# Designing a minibinder against the acetolactate synthase small subunit

The target is the acetolactate synthase small subunit from Buchnera aphidicola subsp. Baizongia pistaciae.

Target sequence: MKHRILSILLENESGALSRVVGLFSQRGYNIESITVAPTEDLSISKITIQTFGDKKVIEQIGKQLHKLIDVLKVTEIEDEEHFKREIMLIKINNTYDQYRKVQDITNAFRGYIISATSNISIIQLSGTNKNLDTYIEIMKKLTNIIEISRSGIISIYKN

Starting binder sequence: SDEELLRFIVKVALKRIDEDPDLSKEELEEILRIIERLISYFGGSYGAEEAAEEAREKVKKRQ

Backbone model:
Amino acid sequence: MKHRILSILLENESGALSRVVGLFSQRGYNIESITVAPTEDLSISKITIQTFGDKKVIEQIGKQLHKLIDVLKVTEIEDEEHFKREIMLIKINNTYDQYRKVQDITNAFRGYIISATSNISIIQLSGTNKNLDTYIEIMKKLTNIIEISRSGIISIYKN
Amino acid sequence: SDEELLRFIVKVALKRIDEDPDLSKEELEEILRIIERLISYFGGSYGAEEAAEEAREKVKKRQ
């Protein structure tokens, strides 16, 4: 049992996304995150779903997805063949003597403070989901996190 | 203190390296770059430099 990622190419037809999500819901499959956006061909969208399961469950999900009329292709994302990225917006208390530390940590992660008041900073960070998790853990130690907004994972073939 | 925060950050990074066998070479190197940038920003100490060396050794073993 581990975290697994499926990439699904889907025709942009009314109800197509609902049928994909409905399959997961009907069969009780876990959805930890889901991302959808058009590809370079605007008639086709790419869905990236992060789930939790063993290999047999993921293979069964793939077979069931291929039976949907709108689904063109299903691929399990593997680290050796794909880059994976996620964007996060995070709002923190940023008061007193901590502003410079927040800026330095954010810069170390190649993130950006996109908005700041005397009490609040909003930070944009992109990276692997694991790097974003690490940044969150550090910020929890340093200050209070007010809000986190994460996009979900996107992927692209390395080749 | 800044040193305590830096040690915590490096500890978190080392734990991620140890507990995630699926980290790619590129991901491991990015973790090292993050640690090195933080040491530069916060100022090095014997403890921070020792922790950075431990991180480099762990990455080398994974390669």
């Amino acid at each position: 049992m581990k975290h697994r990622i499926l990439s699904i190419l889907l025709e942009n037809e009314s109800g197509a996304l609902s049928r994909v999500v409905g399959l997961f819901s009907q069969r009780g499959y876990n959805i930890e995150s889901i991302t959808v956006a058009p590809t370079e061909d605007l008639s086709i969208s790419k869905i990236t779903i992060q789930t939790f399961g063993d290999k047999k469950v993921i293979e069964q999900i793939g077979k069931q997805l291929h039976k949907l009329i709108d689904v063109l292709k299903v691929t399990e994302i593997e680290d050796e063949e794909h880059f994976k990225r996620e964007i996060m917006l995070i709002k923190i208390n940023n008061t007193y003597d901590q502003y410079r530390k927040v800026q330095d940590i954010t810069n170390a992660f190649r993130g950006y403070i996109i908005s700041a008041t005397s009490n609040i900073s909003i930070i944009q960070l992109s990276g692997t989901n694991k790097n974003l998790d690490t940044y969150i853990e550090i910020m929890k130690k340093l200050t209070n996190i007010i809000e986190i907004s994460r996009s979900g994972i996107i992927s692209i073939y390395k080749n | 203190s800044d040193e305590e925060l830096l040690r915590f950050i490096v500890k978190v990074a080392l734990k991620r390296i140890d507990e995630d066998p699926d980290l790619s070479k590129e991901e491991l190197e990015e973790i090292l770059r993050i640690i090195e940038r933080l040491i530069s920003y916060f100022g090095g100490s014997y403890g921070a430099e020792e922790a950075a060396e431990e991180a480099r050794e762990k990455v080398k073993k994974r390669q």

All structures and binding outcomes here are predicted by computation, and none is measured.

## Step 1: R37A

Q: On the binder's helix 2, R37 rests against target A108 and R110 and hydrogen-bonds to the A108 backbone. Its positive charge lies close to that of R110. What does R37A do?

A: Predicted binding is improved, and the mutant becomes the parent sequence, the base for further mutations. A37 touches only target A108. Relief from charge repulsion probably outweighs the lost hydrogen bond.

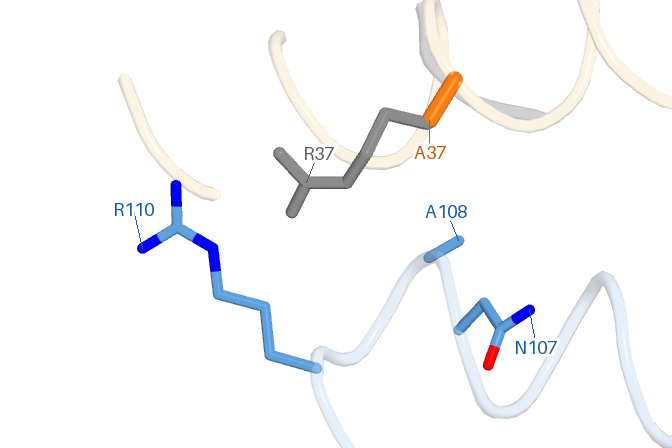
R37A beside target N107, A108 and R110, with the old side chain gray, the new one orange and target residues blue. Dashes in these pictures mark polar contacts in a single prediction; the text counts only contacts that most of the models share.

## Step 2: E26D/E27D

Q: Also on helix 2, E26 lies against target F83, while E27 grazes target T128. How does shortening both acids with E26D/E27D turn out?

A: The design ranks about the same, so the parent sequence stays. D26 forms a salt bridge with target R85. D27 hydrogen-bonds to target T128 and meets target K130. These added contacts do not explain the lack of a gain.

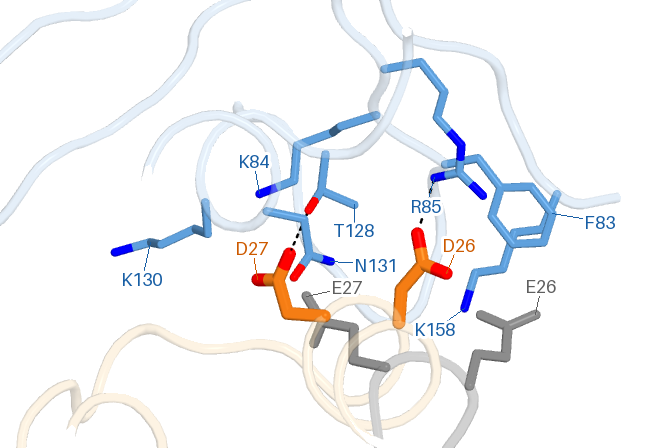
E26D/E27D with nearby target residues, including F83, R85, T128 and K130.

## Step 3: E30D

Q: Binder E30, in helix 2, only brushes target R110 and N131. What follows from E30D?

A: Predicted binding is essentially unchanged, and the mutation is not kept. D30 gains a hydrogen bond to target N131, which may be worth little more than the bonds to water it replaces.

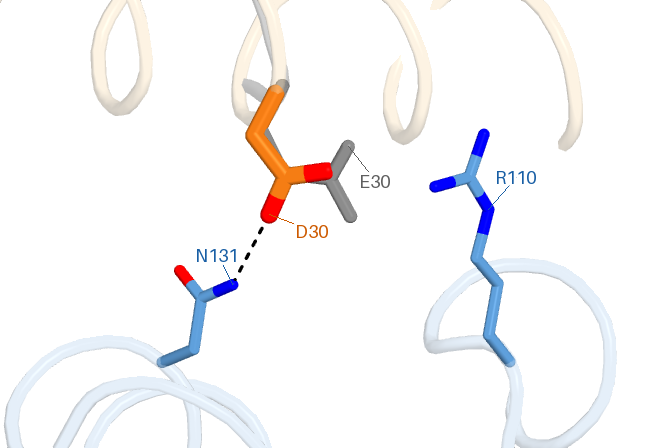
E30D next to target R110 and N131.

## Step 4: D2E/L38W

Q: D2, near the start of the binder's helix 1, forms a salt bridge with target K101. L38, on helix 2, sits against target I105 and A108. How does D2E/L38W fare?

A: It ranks far worse and is discarded. The binder can no longer be placed reliably, so its new contacts are unknown. Tryptophan may be too bulky for the space beside target I105 and A108, though neither mutation is tested alone.

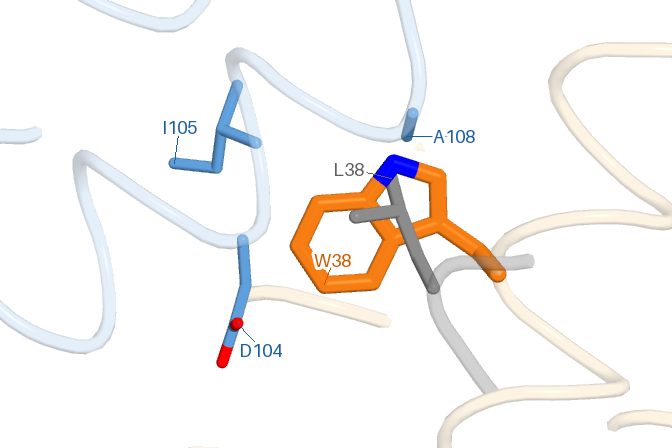
L38W with target D104, I105 and A108.

## Step 5: F42Y

Q: F42 on helix 2 contacts target K101, D104 and I105. What happens when F42Y adds a hydroxyl to its ring?

A: The ranking hardly moves, and phenylalanine stays. Y42 only skims those target residues, and binder D2 loses its salt bridge to target K101. Gains elsewhere may compensate, including a salt bridge from binder K15 to target E137.

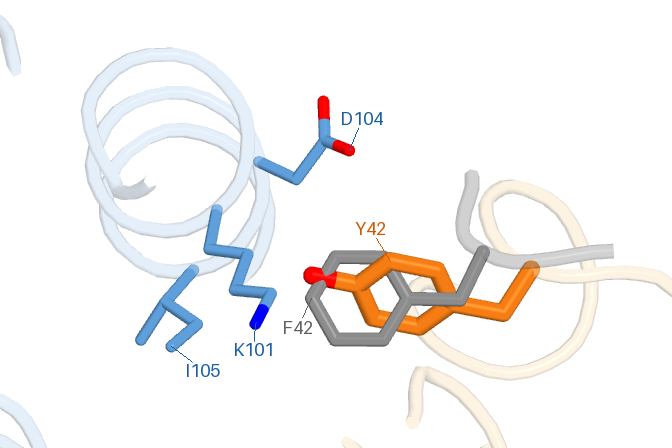
F42Y alongside target K101, D104 and I105.

## Step 6: R16L/F42Y

Q: R16 on helix 1 lies along target K130 and hydrogen-bonds to target N131 and T134. F42 on helix 2 meets target K101, D104 and I105. What is the effect of R16L/F42Y?

A: Predicted binding is far weaker, and the pair is dropped. No dependable model of the complex emerges. Since F42Y alone is neutral, R16L is the likely cause, by itself or in combination. A branched, nonpolar leucine may fit this polar patch poorly.

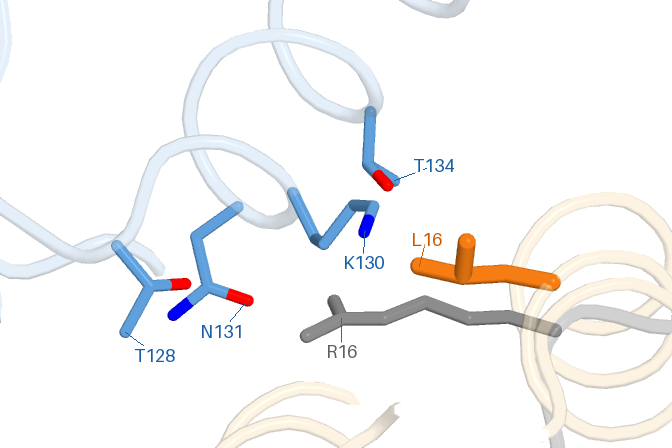
R16L near target T128, K130, N131 and T134.

## Step 7: E27Q

Q: Binder E27, on helix 2, makes only glancing contact with target T128. What comes of removing its charge with E27Q?

A: The mutant is slightly inferior by the score and is set aside. Q27 lightly touches target D79 and T128. Binder D20 now lies near the like charge of target D79, which might account for the small loss.

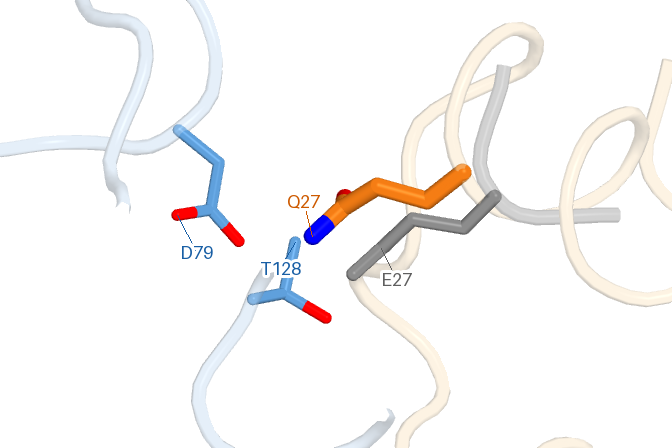
E27Q with target D79 and T128.

## Step 8: D20N/L38A

Q: D20, in the loop after helix 1, rests on target K130 and forms a salt bridge with it. L38 on helix 2 contacts target I105 and A108. Where does D20N/L38A rank?

A: It comes out about level with the parent sequence, which is retained. N20 still touches target K130 without the salt bridge, and A38 scarcely reaches target A108. Binder L5 gains contact with target K101 and I105, perhaps making up for the lost packing.

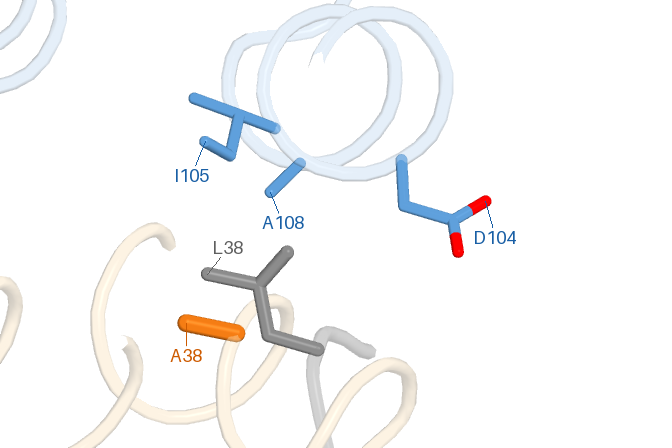
L38A beside target D104, I105 and A108.

## Step 9: D2Q/R33Y

Q: D2 on helix 1 pairs with the charge of target K101. R33 on helix 2 hydrogen-bonds to the backbone of target A108 and leans on target R110, a like charge. What does D2Q/R33Y do?

A: This design is expected to be a weaker binder and is not carried forward. Q2 only grazes target K101, while Y33 rests on target R110 without the backbone bond. Losing either the salt bridge or the hydrogen bond could be responsible, despite new links from binder E30 to target R85 and N131.

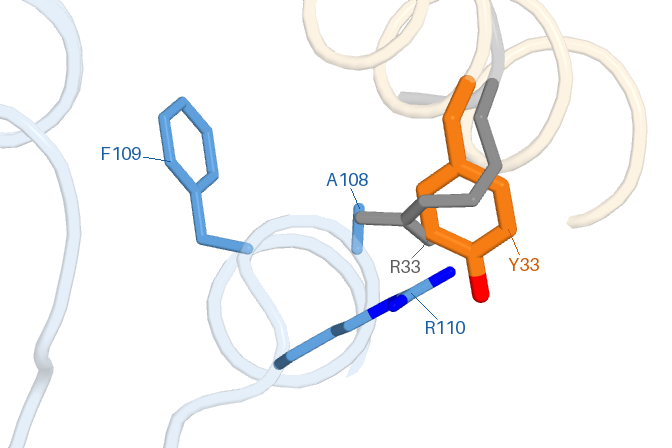
R33Y near target A108, F109 and R110.

## Step 10: R16N/E26D

Q: R16 on helix 1 touches target K130 and hydrogen-bonds to target N131 and T134, while E26 on helix 2 lies against target F83. How does R16N/E26D fare?

A: It ranks better, and both mutations join R37A in the parent sequence. N16 keeps the contact with target K130 and the bond to T134. D26 stays against target F83 and adds a salt bridge to target R85, while binder K25 gains a backbone hydrogen bond with target E80. A closer fit at the start of helix 2 is a plausible reason, but this step cannot divide the credit.

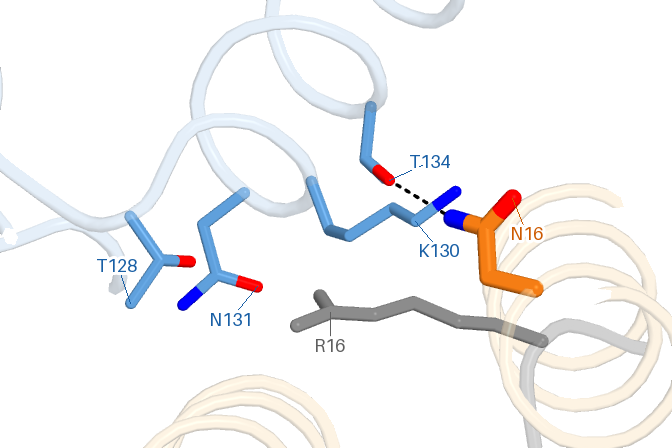
R16N with target T128, K130, N131 and T134.

## Step 11: E27D

Q: E27 on helix 2 now forms a salt bridge with target K84 and sits near the negative charge of target D79. What happens with E27D?

A: Predicted binding is about the same, so E27 remains. D27 loses both interactions and just brushes target R85 and T128. Giving up an attraction along with a repulsion may leave little net effect.

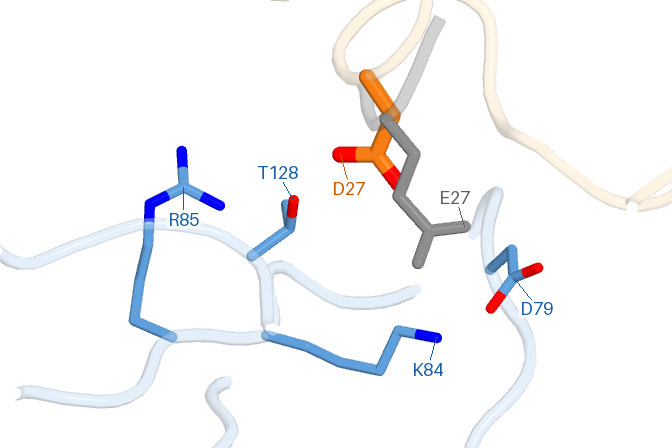
E27D among target D79, K84, R85 and T128.

## Step 12: E27D/K60E

Q: Binder E27 pairs with target K84 close to target D79, and K60 on helix 3 has no lasting contact with the target. How does E27D/K60E compare with the parent sequence?

A: The two rank about equally, and neither mutation is kept. D27 again skims target R85 and T128, and E60 makes no stable contact. Given step 11, the charge reversal seems to add nothing, probably because it lies outside the interface.

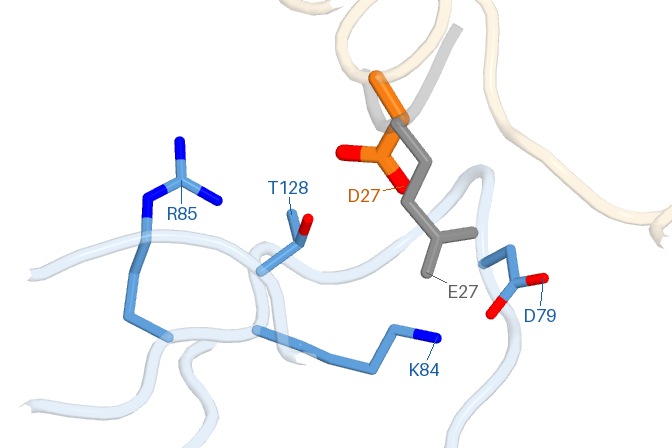
E27D, from the E27D/K60E pair, with target D79, K84, R85 and T128.

## Step 13: L38I

Q: L38 on helix 2 sits against the nonpolar target residues I105 and A108. What is the result of L38I, which moves the side chain's branch closer to the backbone?

A: Predicted binding is stronger, and L38I enters the parent sequence. I38 touches the same target residues, while binder D22 loses a salt bridge to target K2, so the contacts alone do not explain the gain. Isoleucine's shape may simply match this surface more closely.

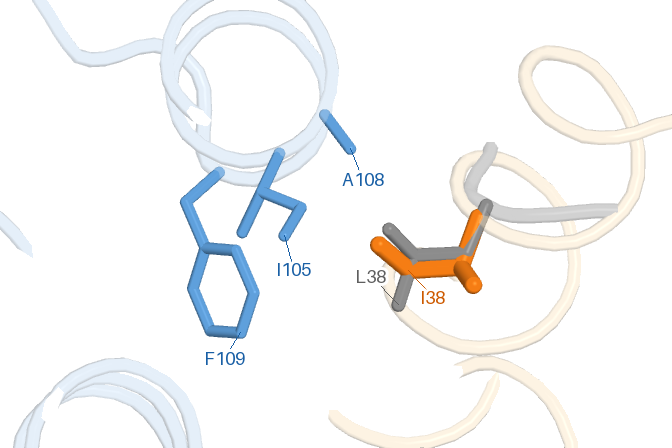
L38I next to target I105, A108 and F109.

## Step 14: D26E

Q: D26 on helix 2 contacts target F83 and forms a salt bridge with target R85. What does restoring the longer acid with D26E do?

A: Predicted binding is reduced, so D26 stays. E26 keeps both contacts, but backbone hydrogen bonds are lost between binder K25 and target E80, and between binder E30 and target N131. The extra length may nudge the helix out of position. This single mutation suggests that aspartate contributes to the gain in step 10, although step 2 shows that it does not lift every combination.

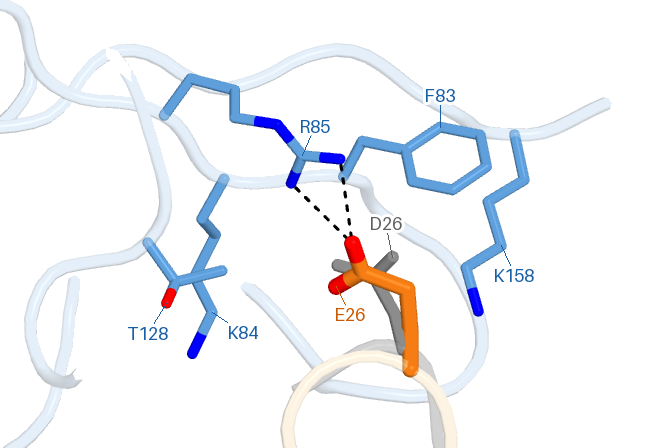
D26E with target F83, K84, R85, T128 and K158.

## Step 15: N16M/G44T

Q: N16 on helix 1 touches target K130 and hydrogen-bonds to target T134. G44, in the loop after helix 2, has no persistent target contact. Where does N16M/G44T rank?

A: It is roughly equal by the score, and the parent sequence stands. M16 gives up the hydrogen bond and lies against target K130 and D133, while T44 forms no lasting contact. The bond thus appears dispensable, and flexible methionine may adapt to this site in a way that leucine in step 6 cannot.

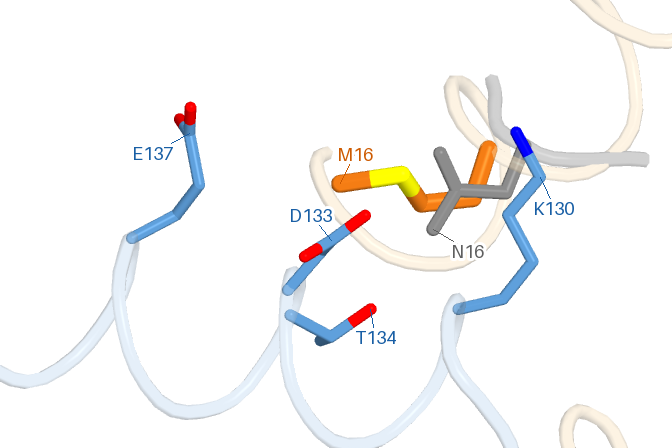
N16M near target K130, D133, T134 and E137.

## Step 16: D26V

Q: Binder D26, on helix 2, rests on target F83 and pairs with the charge of target R85. What follows when D26V puts a small nonpolar side chain there?

A: The mutant is expected to be a far weaker binder and is rejected. Its position on the target is too uncertain to assign contacts. Valine cannot form the salt bridge, and its branched, nonpolar shape probably suits this charged region less well than either acid.

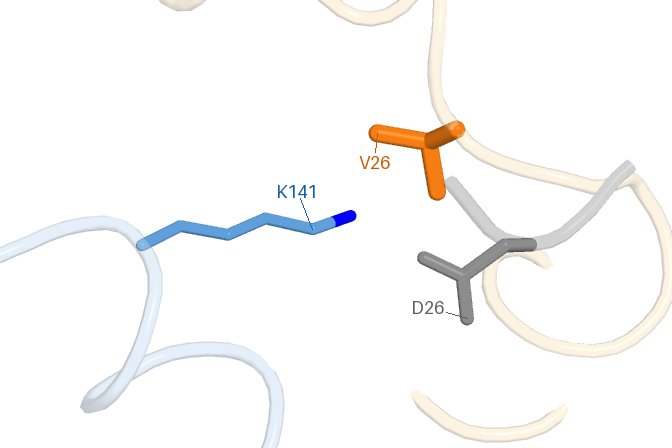
D26V, with the old binder laid onto the new pose and target K141 drawn.

## The final design

The best design overall comes from step 13 and carries R16N/E26D/R37A/L38I. It ranks far better than the starting binder, and its interface is predicted with moderate confidence.

Final sequence: SDEELLRFIVKVALKNIDEDPDLSKDELEEILRIIEAIISYFGGSYGAEEAAEEAREKVKKRQ

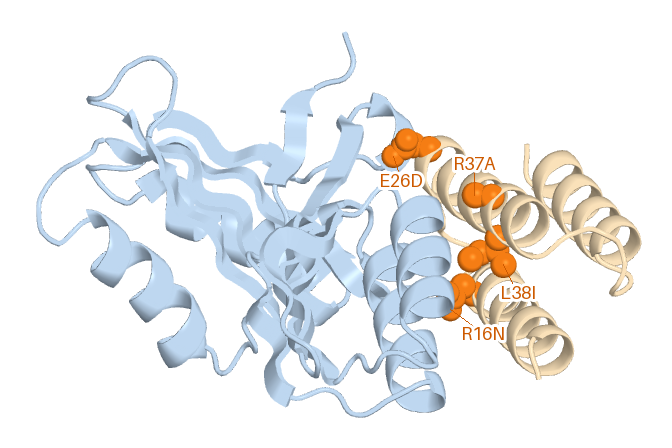
The whole final complex, with the target pale blue, the binder pale orange and side chains that differ from the start as orange spheres.

## What this target wants from a binder

The predictions favor nonpolar side chains on helices 1 and 2 facing the target's helical surface around I105, A108, F109 and I138. Binder L5, F8, I9, V12, I34, A37, I38, Y41 and F42 form this face. Alanine is preferred to arginine at binder position 37, near target R110. Isoleucine does best at position 38, while alanine is tolerated in a double mutant.

At the polar end of the interface, they favor aspartate at binder position 26, against target F83 and R85. Binder position 16, beside target K130, accepts asparagine, arginine or methionine. Binder D2, paired with target K101, and binder R33, bonded to the backbone of target A108, are best retained, since replacing them together ranks worse. The mutations tried at binder positions 27, 30, 42, 44 and 60 bring no evident gain.

On the binder, the predictions argue strongly against valine at 26, plainly against glutamate there, and slightly against glutamine at 27. Leucine at 16 and tryptophan at 38 also look worth avoiding, though each appears only alongside another mutation.